Q: A lone tryptophan sits in the binding site of this target, an addiction module protein from Candidatus Kaiserbacteria.

The target sequence is: MTKTISLVLKKISKLPLATQDEIGFEILDRIAAWEELREKIAVGIRELDAGLGRPLNRKTLIAEFRKRHAKRKK

The starting 71-residue minibinder is: SSDDAEDRFYSYLRSVANDIDEAAEELGEAADEIVDRLYEKLERAAERAGGGDEEQRRIIRRVREEILEEI

Modelled complex:
Amino acid sequence: MTKTISLVLKKISKLPLATQDEIGFEILDRIAAWEELREKIAVGIRELDAGLGRPLNRKTLIAEFRKRHAKRKK
Amino acid sequence: SSDDAEDRFYSYLRSVANDIDEAAEELGEAADEIVDRLYEKLERAAERAGGGDEEQRRIIRRVREEILEEI
């Protein structure tokens, strides 16, 4: 456990119990989202050898990624 | 042919992008910098496609490794 996390736990422990739960659930939701993404990417490695993709082209895909990327910067 | 392999390659990258977007929706703005870096990895992989199936599999394995190290 890092010193930063230890400090966070000390500060949270002084808050009202309902507030502690709200913070805890937000943290758990974030951890679950990362864990789920990691699992999907790891499973995708296996599916690469078995899957058949739909037709798609380089220009369309790159443009789509750039649009998604640009939206998030705003 | 290489066109068929290329279609599978791009379809996989798009599937990964969809998974990233789903996680980003749940995580909100706090994940923006990490998600930006993940998209840059996907863009570089898509730009480098053009070889045969074996090279495309190497690129996918490499980008997958890089993503798993980031998250």
């Amino acid at each position: 456990m890092t010193k930063t996390i230890s400090l966070v736990l000390k500060k949270i422990s002084k808050l009202p119990l309902a507030t502690q739960d709200e913070i805890g659930f937000e943290i758990l939701d974030r951890i679950a989202a990362w864990e789920e993404l990691r699992e999907k990417i790891a499973v995708g490695i296996r599916e690469l050898d078995a899957g058949l993709g739909r037709p798609l082209n380089r220009k369309t895909l790159i443009a789509e990624f750039r649009k998604r990327h640009a939206k998030r910067k705003k | 042919s290489s066109d068929d392999a290329e279609d599978r390659f791009y379809s996989y990258l798009r599937s990964v992008a969809n998974d990233i977007d789903e996680a980003a929706e749940e995580l909100g703005e706090a994940a923006d910098e990490i998600v930006d870096r993940l998209y840059e990895k996907l863009e570089r992989a898509a730009e480098r496609a053009g070889g045969g199936d074996e090279e495309q599999r190497r690129i996918i394995r490499r980008v997958r490794e890089e993503i798993l190290e980031e998250i």

How is each candidate judged?

A: Every structure and outcome here is a computed prediction, and none is measured. Each candidate is compared with the template, the best design so far. Mutated residues are always the binder's, and the residues they touch are the target's.

Q: In helix 1, Phe9 has no steady contact and Glu26 rests on Ala33. With F9P and E26R, would the binder hold on more firmly?

A: Yes, much more firmly in the prediction, and this becomes the template. Pro9 meets Arg54, while Arg26 keeps Ala33 and forms salt bridges with Asp29 and Glu36. A positive charge probably suits that acidic patch, though either mutation could carry the gain.

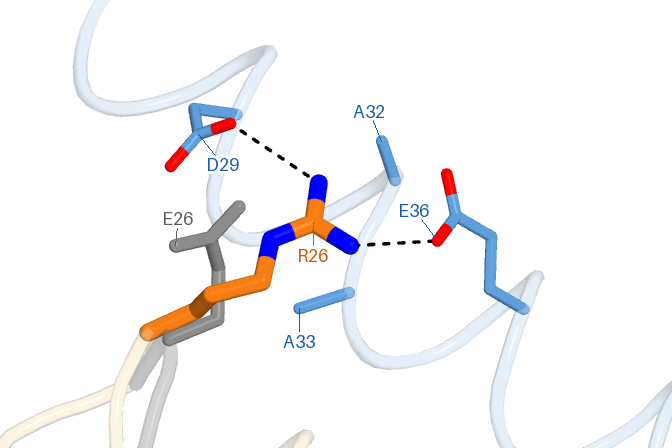
E26R near target Asp29, Ala33 and Glu36, with the old side chain gray, the new one orange and target residues blue. Each close-up shows one of several predicted models, with close polar atoms joined by dashes; the text goes by what most predictions agree on, which may be fewer bonds.

Q: Val16 touches Ile41, and Arg26 pairs with those two acids. Does V16K with R26V bind better or worse?

A: Far worse, as predicted, with no reliable pose. Valine cannot form the salt bridges, and lysine probably suits the nonpolar Ile41 poorly.

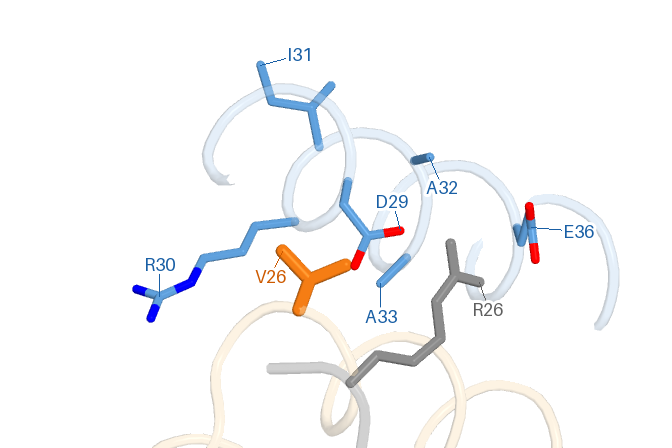
R26V laid onto the template's pose, near target Asp29, Ala33 and Glu36.

Q: Asp21 pairs with Arg68, and Arg57 in helix 3 hydrogen-bonds to the backbone of Gly51 and Leu52. Can I order D21N with R57Y without losing binding?

A: No, predicted binding drops sharply. Asn21 has no steady partner, and Tyr57 shifts to Leu48 and a hydrogen bond with Asp49. These apparently cannot replace a salt bridge and a grip on the target's loop.

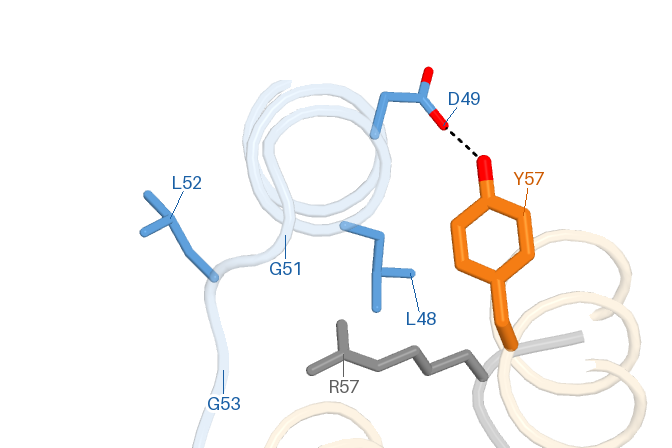
R57Y beside target Leu48, Asp49, Gly51 and Leu52.

Q: Ala31 in helix 2 lies against the tryptophan, Trp34, while Arg61 touches Ile45 and pairs with Asp49. Keep or cut A31I with R61Y?

A: Cut; modelled binding is much weaker, and the pose is uncertain. Isoleucine may crowd Trp34, and tyrosine lacks the charge that complements Asp49.

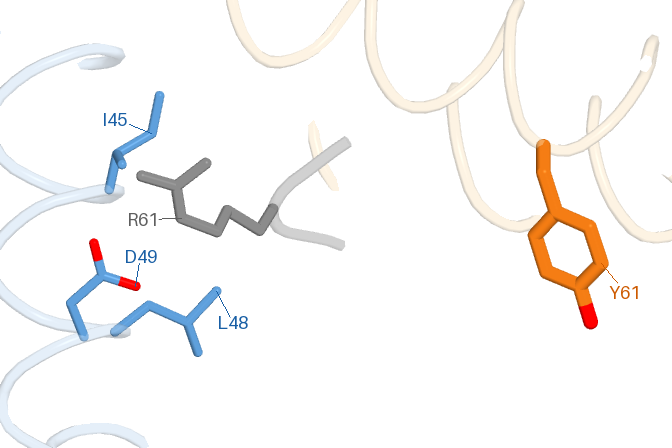
R61Y laid onto the template's pose, near target Ile45, Leu48 and Asp49.

Q: Pro9 touches Arg54, and Tyr39 in helix 2 spans Arg68, His69 and Arg72. Would P9A with Y39L tighten the hold?

A: No, the predicted hold is far looser, with no dependable placement. Leucine may be unable to cover those three side chains as a broad ring does.

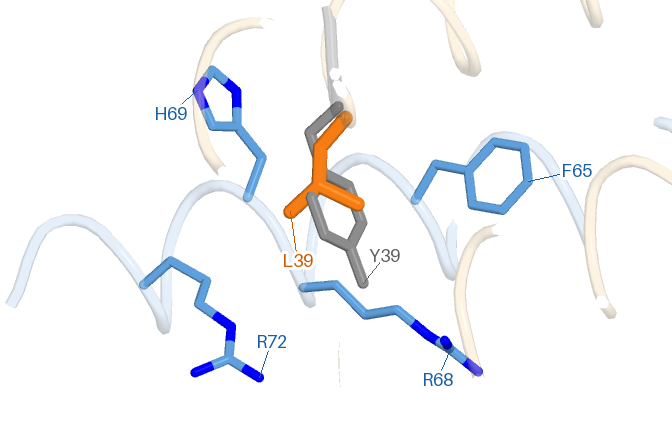
Y39L among target Phe65, Arg68, His69 and Arg72.

Q: In helix 1, Tyr12 contacts Leu48, Leu52 and Gly53, and Leu27 contacts Arg30, Ala33 and Trp34. Is Y12V with L27F better or worse?

A: Worse; computed binding drops. Val12 only grazes Arg54, and Phe27 keeps Arg30 and Trp34 but loses Ala33. Valine is probably too short to fill the tyrosine's place against the loop.

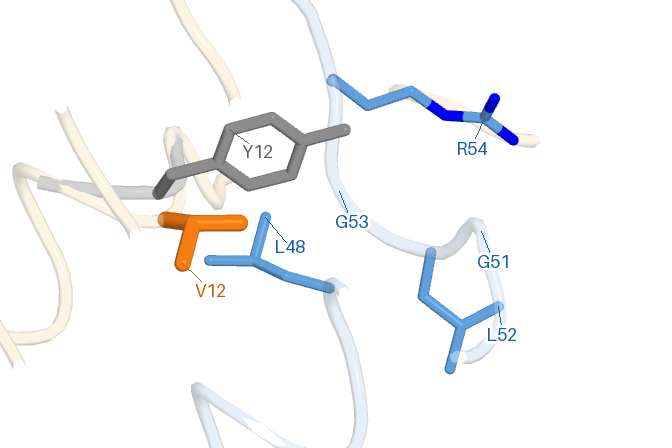
Y12V near target Leu48, Leu52, Gly53 and Arg54.

Q: Ala17 sits against Phe65 and Arg68, and Val35 against Arg72. Is A17F with V35E safe to order?

A: No, binding is expected to fall steeply, and no clear pose emerges. Phenylalanine may not fit the alanine's space, and any attraction between Glu35 and Arg72 seems insufficient.

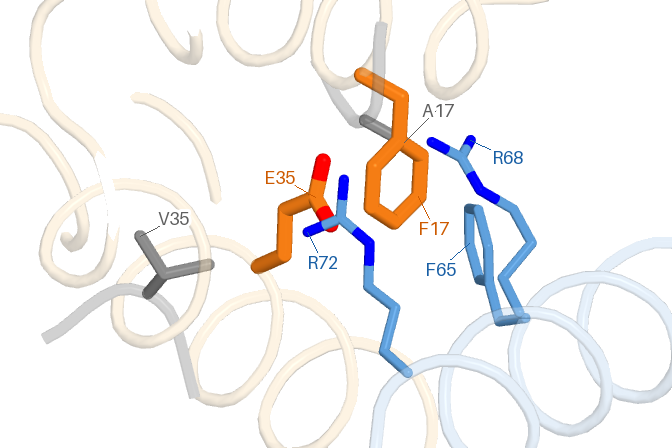
A17F and V35E with target Phe65, Arg68 and Arg72.

Q: Val35 leans on Arg72, and Ile67 in helix 3 just brushes Ile41. What is your call on V35E with I67N?

A: Cut; predicted binding worsens greatly, and the pose is unresolved. Both V35E candidates fare badly, casting suspicion on it, but a polar Asn67 could also disturb the binder's own packing.

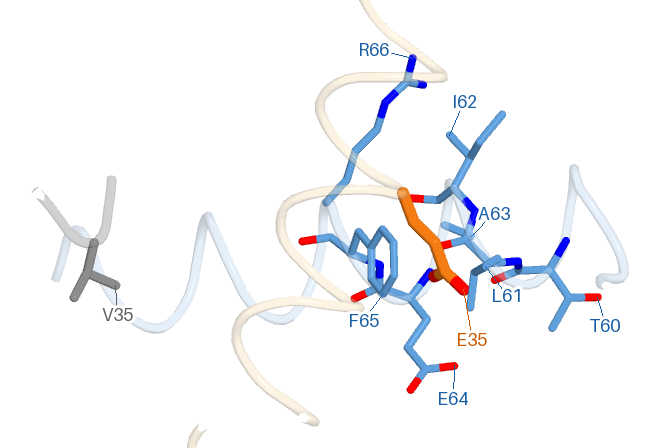
V35E laid onto the template's pose, with target residues Thr60 through Arg66.

Q: Tyr10 skims Gly53 and Arg54. Arg64 lies across Ile41, Gly44 and Ile45, hydrogen-bonding to Ile41's backbone. Would Y10W with R64W grip more firmly?

A: No, less firmly, as modelled. Trp10 reaches Leu56, and Trp64 adds Leu48 but gives up the hydrogen bond. The binder's Tyr12 also loses Leu52, so the bulky rings may displace their neighbours.

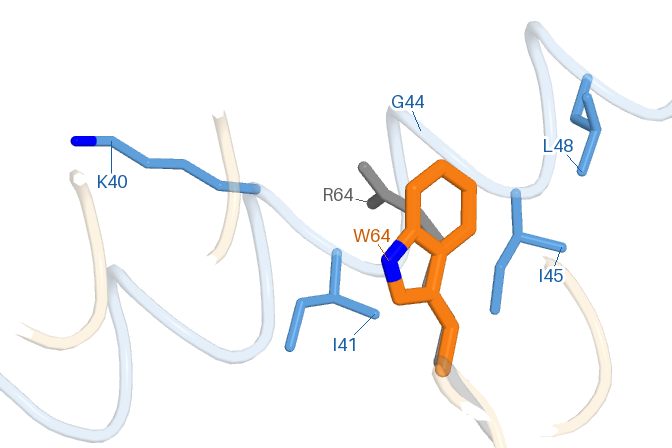
R64W over target Ile41, Gly44, Ile45 and Leu48.

Q: Tyr12 nestles against Leu48, Leu52 and Gly53, and Tyr39 against Arg68, His69 and Arg72. Does Y12W with Y39V bind better or worse?

A: Much worse in the prediction, with no trustworthy pose. Tryptophan may be too large beside the loop, while valine offers less surface and suits helices poorly.

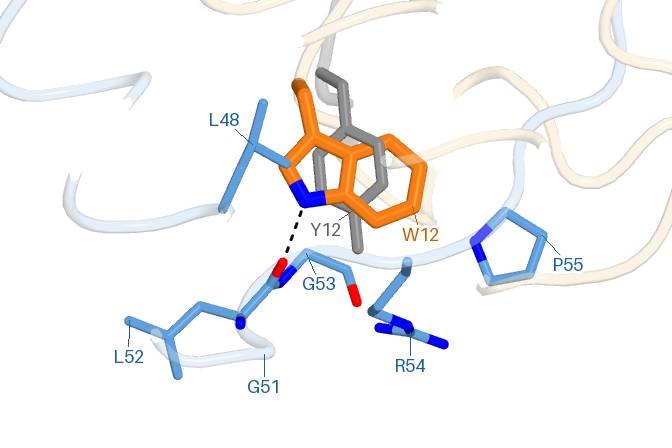
Y12W beside target Leu48 and the loop from Gly51 to Pro55.

Q: Leu42 in helix 2 touches Phe65, and Arg64 covers Ile41, Gly44 and Ile45. Can I order L42P with R64Y without worry?

A: No, a large loss is predicted, and the binder finds no settled position. Proline probably disrupts helix 2, so this says little about Tyr64 alone.

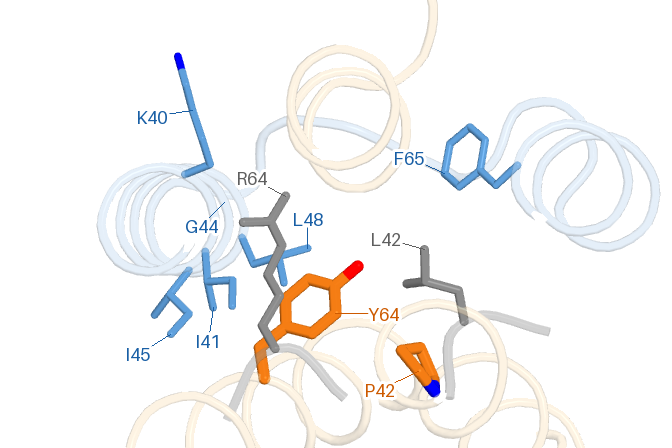
R64Y and L42P with target Ile41, Ile45, Leu48 and Phe65.

Q: Pro9 rests on Arg54, and Gln56 in helix 3 lightly touches Leu56. Keep or cut P9A with Q56V?

A: Cut; computed binding worsens. Ala9 only brushes Leu48, Val56 has no steady contact, and the binder's Tyr12 leaves Leu52 and Gly53. Proline may help position the start of helix 1, though its effect is not isolated.

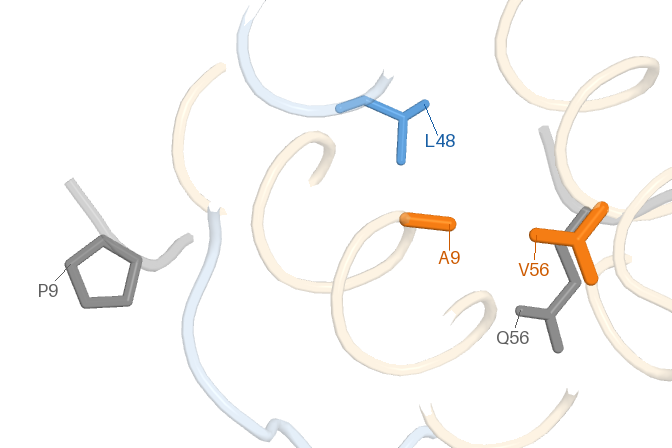
P9A and Q56V near target Leu48, with the old binder laid onto the new pose.

Q: Ala46 in helix 2 meets Ile62 and Phe65, and Ile60 in helix 3 meets Leu48. Would A46I with I60M hold more firmly?

A: No, far less firmly by prediction, and the pose is unreliable. Isoleucine may overfill the alanine's space, or flexible methionine may support Leu48 less well.

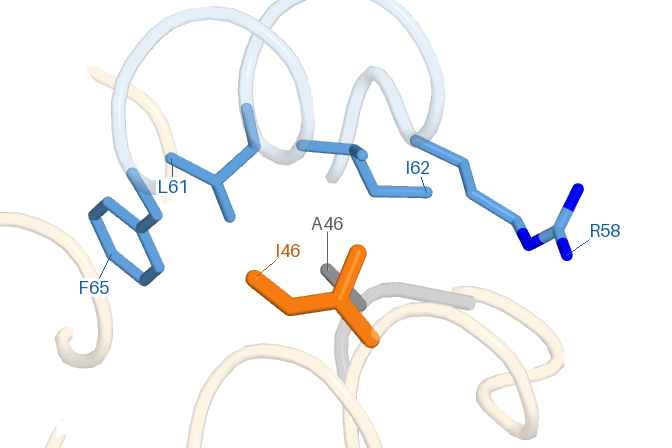
A46I among target Arg58, Leu61, Ile62 and Phe65.

Q: Ala31 touches Trp34, and Leu42 touches Phe65. Is A31S with L42E better or worse?

A: Worse; modelled binding drops heavily. Ser31 loses Trp34, and although Glu42 stays against Phe65, the binder's Leu13 loses that ring. Both aromatic residues probably prefer nonpolar partners.

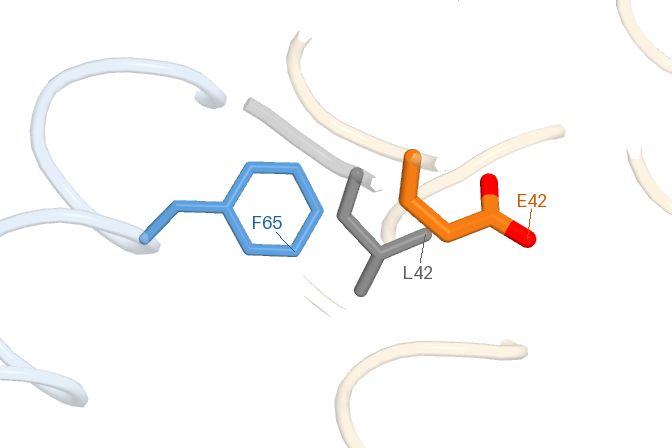
L42E beside target Phe65.

Q: Glu43 in helix 2 touches Arg66 and hydrogen-bonds to His69, and Arg64 lies over Ile41, Gly44 and Ile45. Can I order E43I with R64F without losing binding?

A: Yes, predicted binding improves, and both mutations join the template. Ile43 contacts Phe65, Arg66 and His69, while Phe64 covers Ile41, Ile45 and Leu48. Each replaces a charge beside hydrophobic surface, which plausibly helps, but their contributions cannot be separated.

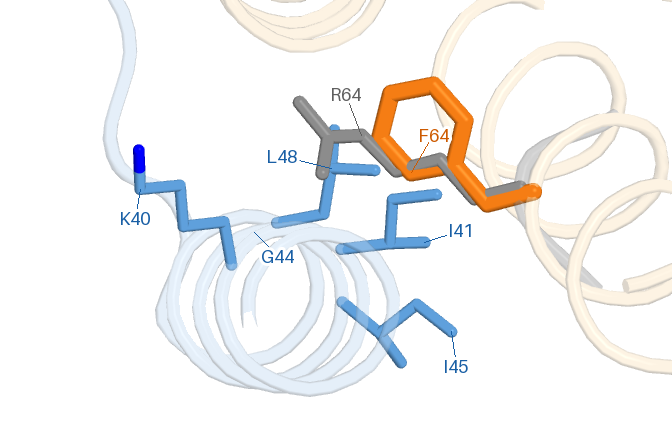
R64F over target Ile41, Gly44, Ile45 and Leu48.

Q: Ala5, in the opening loop, has no steady contact, and Tyr10 now touches Leu56, Arg58 and Leu61. What is your call on A5L with Y10L?

A: Keep; computed binding improves, making this the template. Leu5 grazes Pro55, and Leu10 retains all three partners. The binder's Asp7 gains Leu56 and a hydrogen bond to Arg58's backbone, so the smaller Leu10 may let this end settle closer, though Leu5 could contribute.

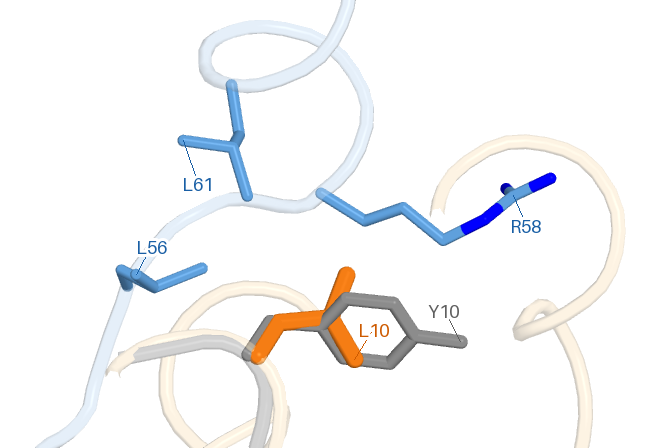
Y10L against target Leu56, Arg58 and Leu61.

Q: Arg61 contacts Ile45 and pairs with Asp49, while Ile67 skims Ile41. Would R61V with I67T strengthen the hold?

A: No, the predicted hold is much weaker. Val61 touches only Leu48, and Thr67 still skims Ile41. Losing the Asp49 salt bridge is a likely cause, consistent with the R61Y candidate.

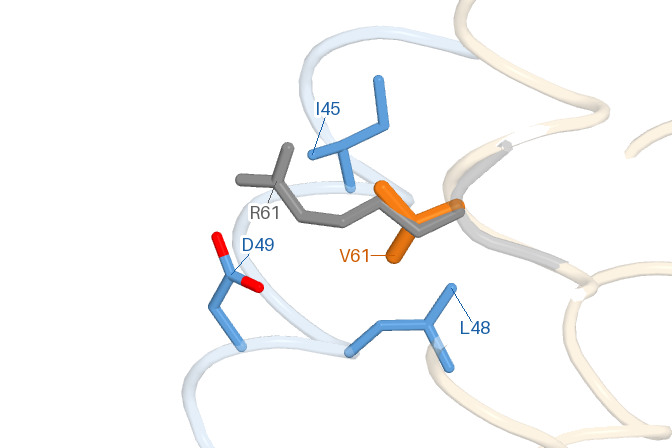
R61V near target Ile45, Leu48 and Asp49.

Q: Ala49, in a loop, makes a backbone hydrogen bond to Arg58, and Phe64 covers Ile41, Gly44 and Ile45. Does A49Q with F64I bind better or worse?

A: Far worse, as modelled. Gln49 touches Arg58 without that bond, Ile64 keeps only Ile45, and the binder's Asp7 and Arg8 lose hydrogen bonds to the target's backbone. Isoleucine probably cannot span the patch as phenylalanine does, though Gln49 may share the blame.

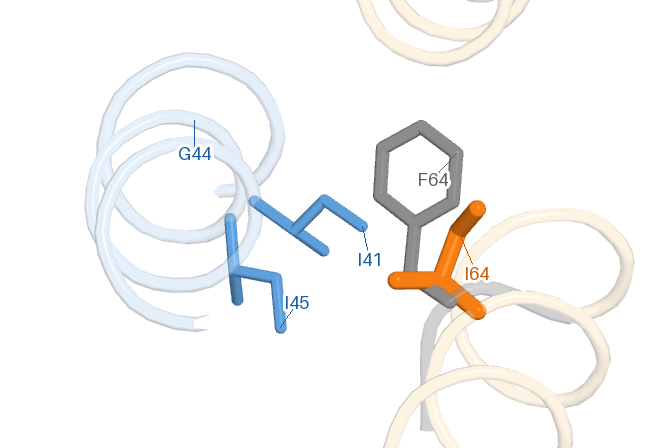
F64I beside target Ile41, Gly44 and Ile45.

Q: Which design comes out best overall?

A: The one carrying A5L, F9P, Y10L, E26R, E43I and R64F. It is predicted to bind far better than the start, with a confidently modelled interface.

Its sequence is: SSDDLEDRPLSYLRSVANDIDEAAERLGEAADEIVDRLYEKLIRAAERAGGGDEEQRRIIRRVFEEILEEI

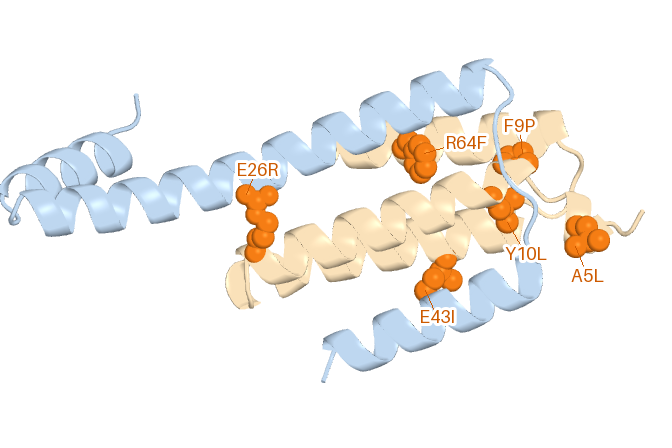
The whole final complex, with the target pale blue, the binder pale orange and side chains that differ from the start as orange spheres.

Q: What does this target want from a binder?

A: Mutations come in pairs here, so each position's preference is an inference. The predictions favor a closely fitted nonpolar centre: binder Phe64 over target Ile41, Gly44 and Ile45, binder Leu42 and Ile43 against Phe65, and binder Leu10 against Leu56 and Leu61. They favor small alanines at binder positions 17, 31 and 46, and tyrosines at 12, against the target's loop, and 39, across Arg68, His69 and Arg72.

Around that centre they favor matched polar partners: binder Arg26 with Asp29 and Glu36, Arg61 with Asp49, Asp21 with Arg68, and Arg57 with the loop's backbone. They disfavor removing those pairings, putting polar side chains at binder positions 31 and 42, and adding bulk where the fit is already close. Proline appears welcome at position 9, near the start of helix 1, but is best avoided within helix 2.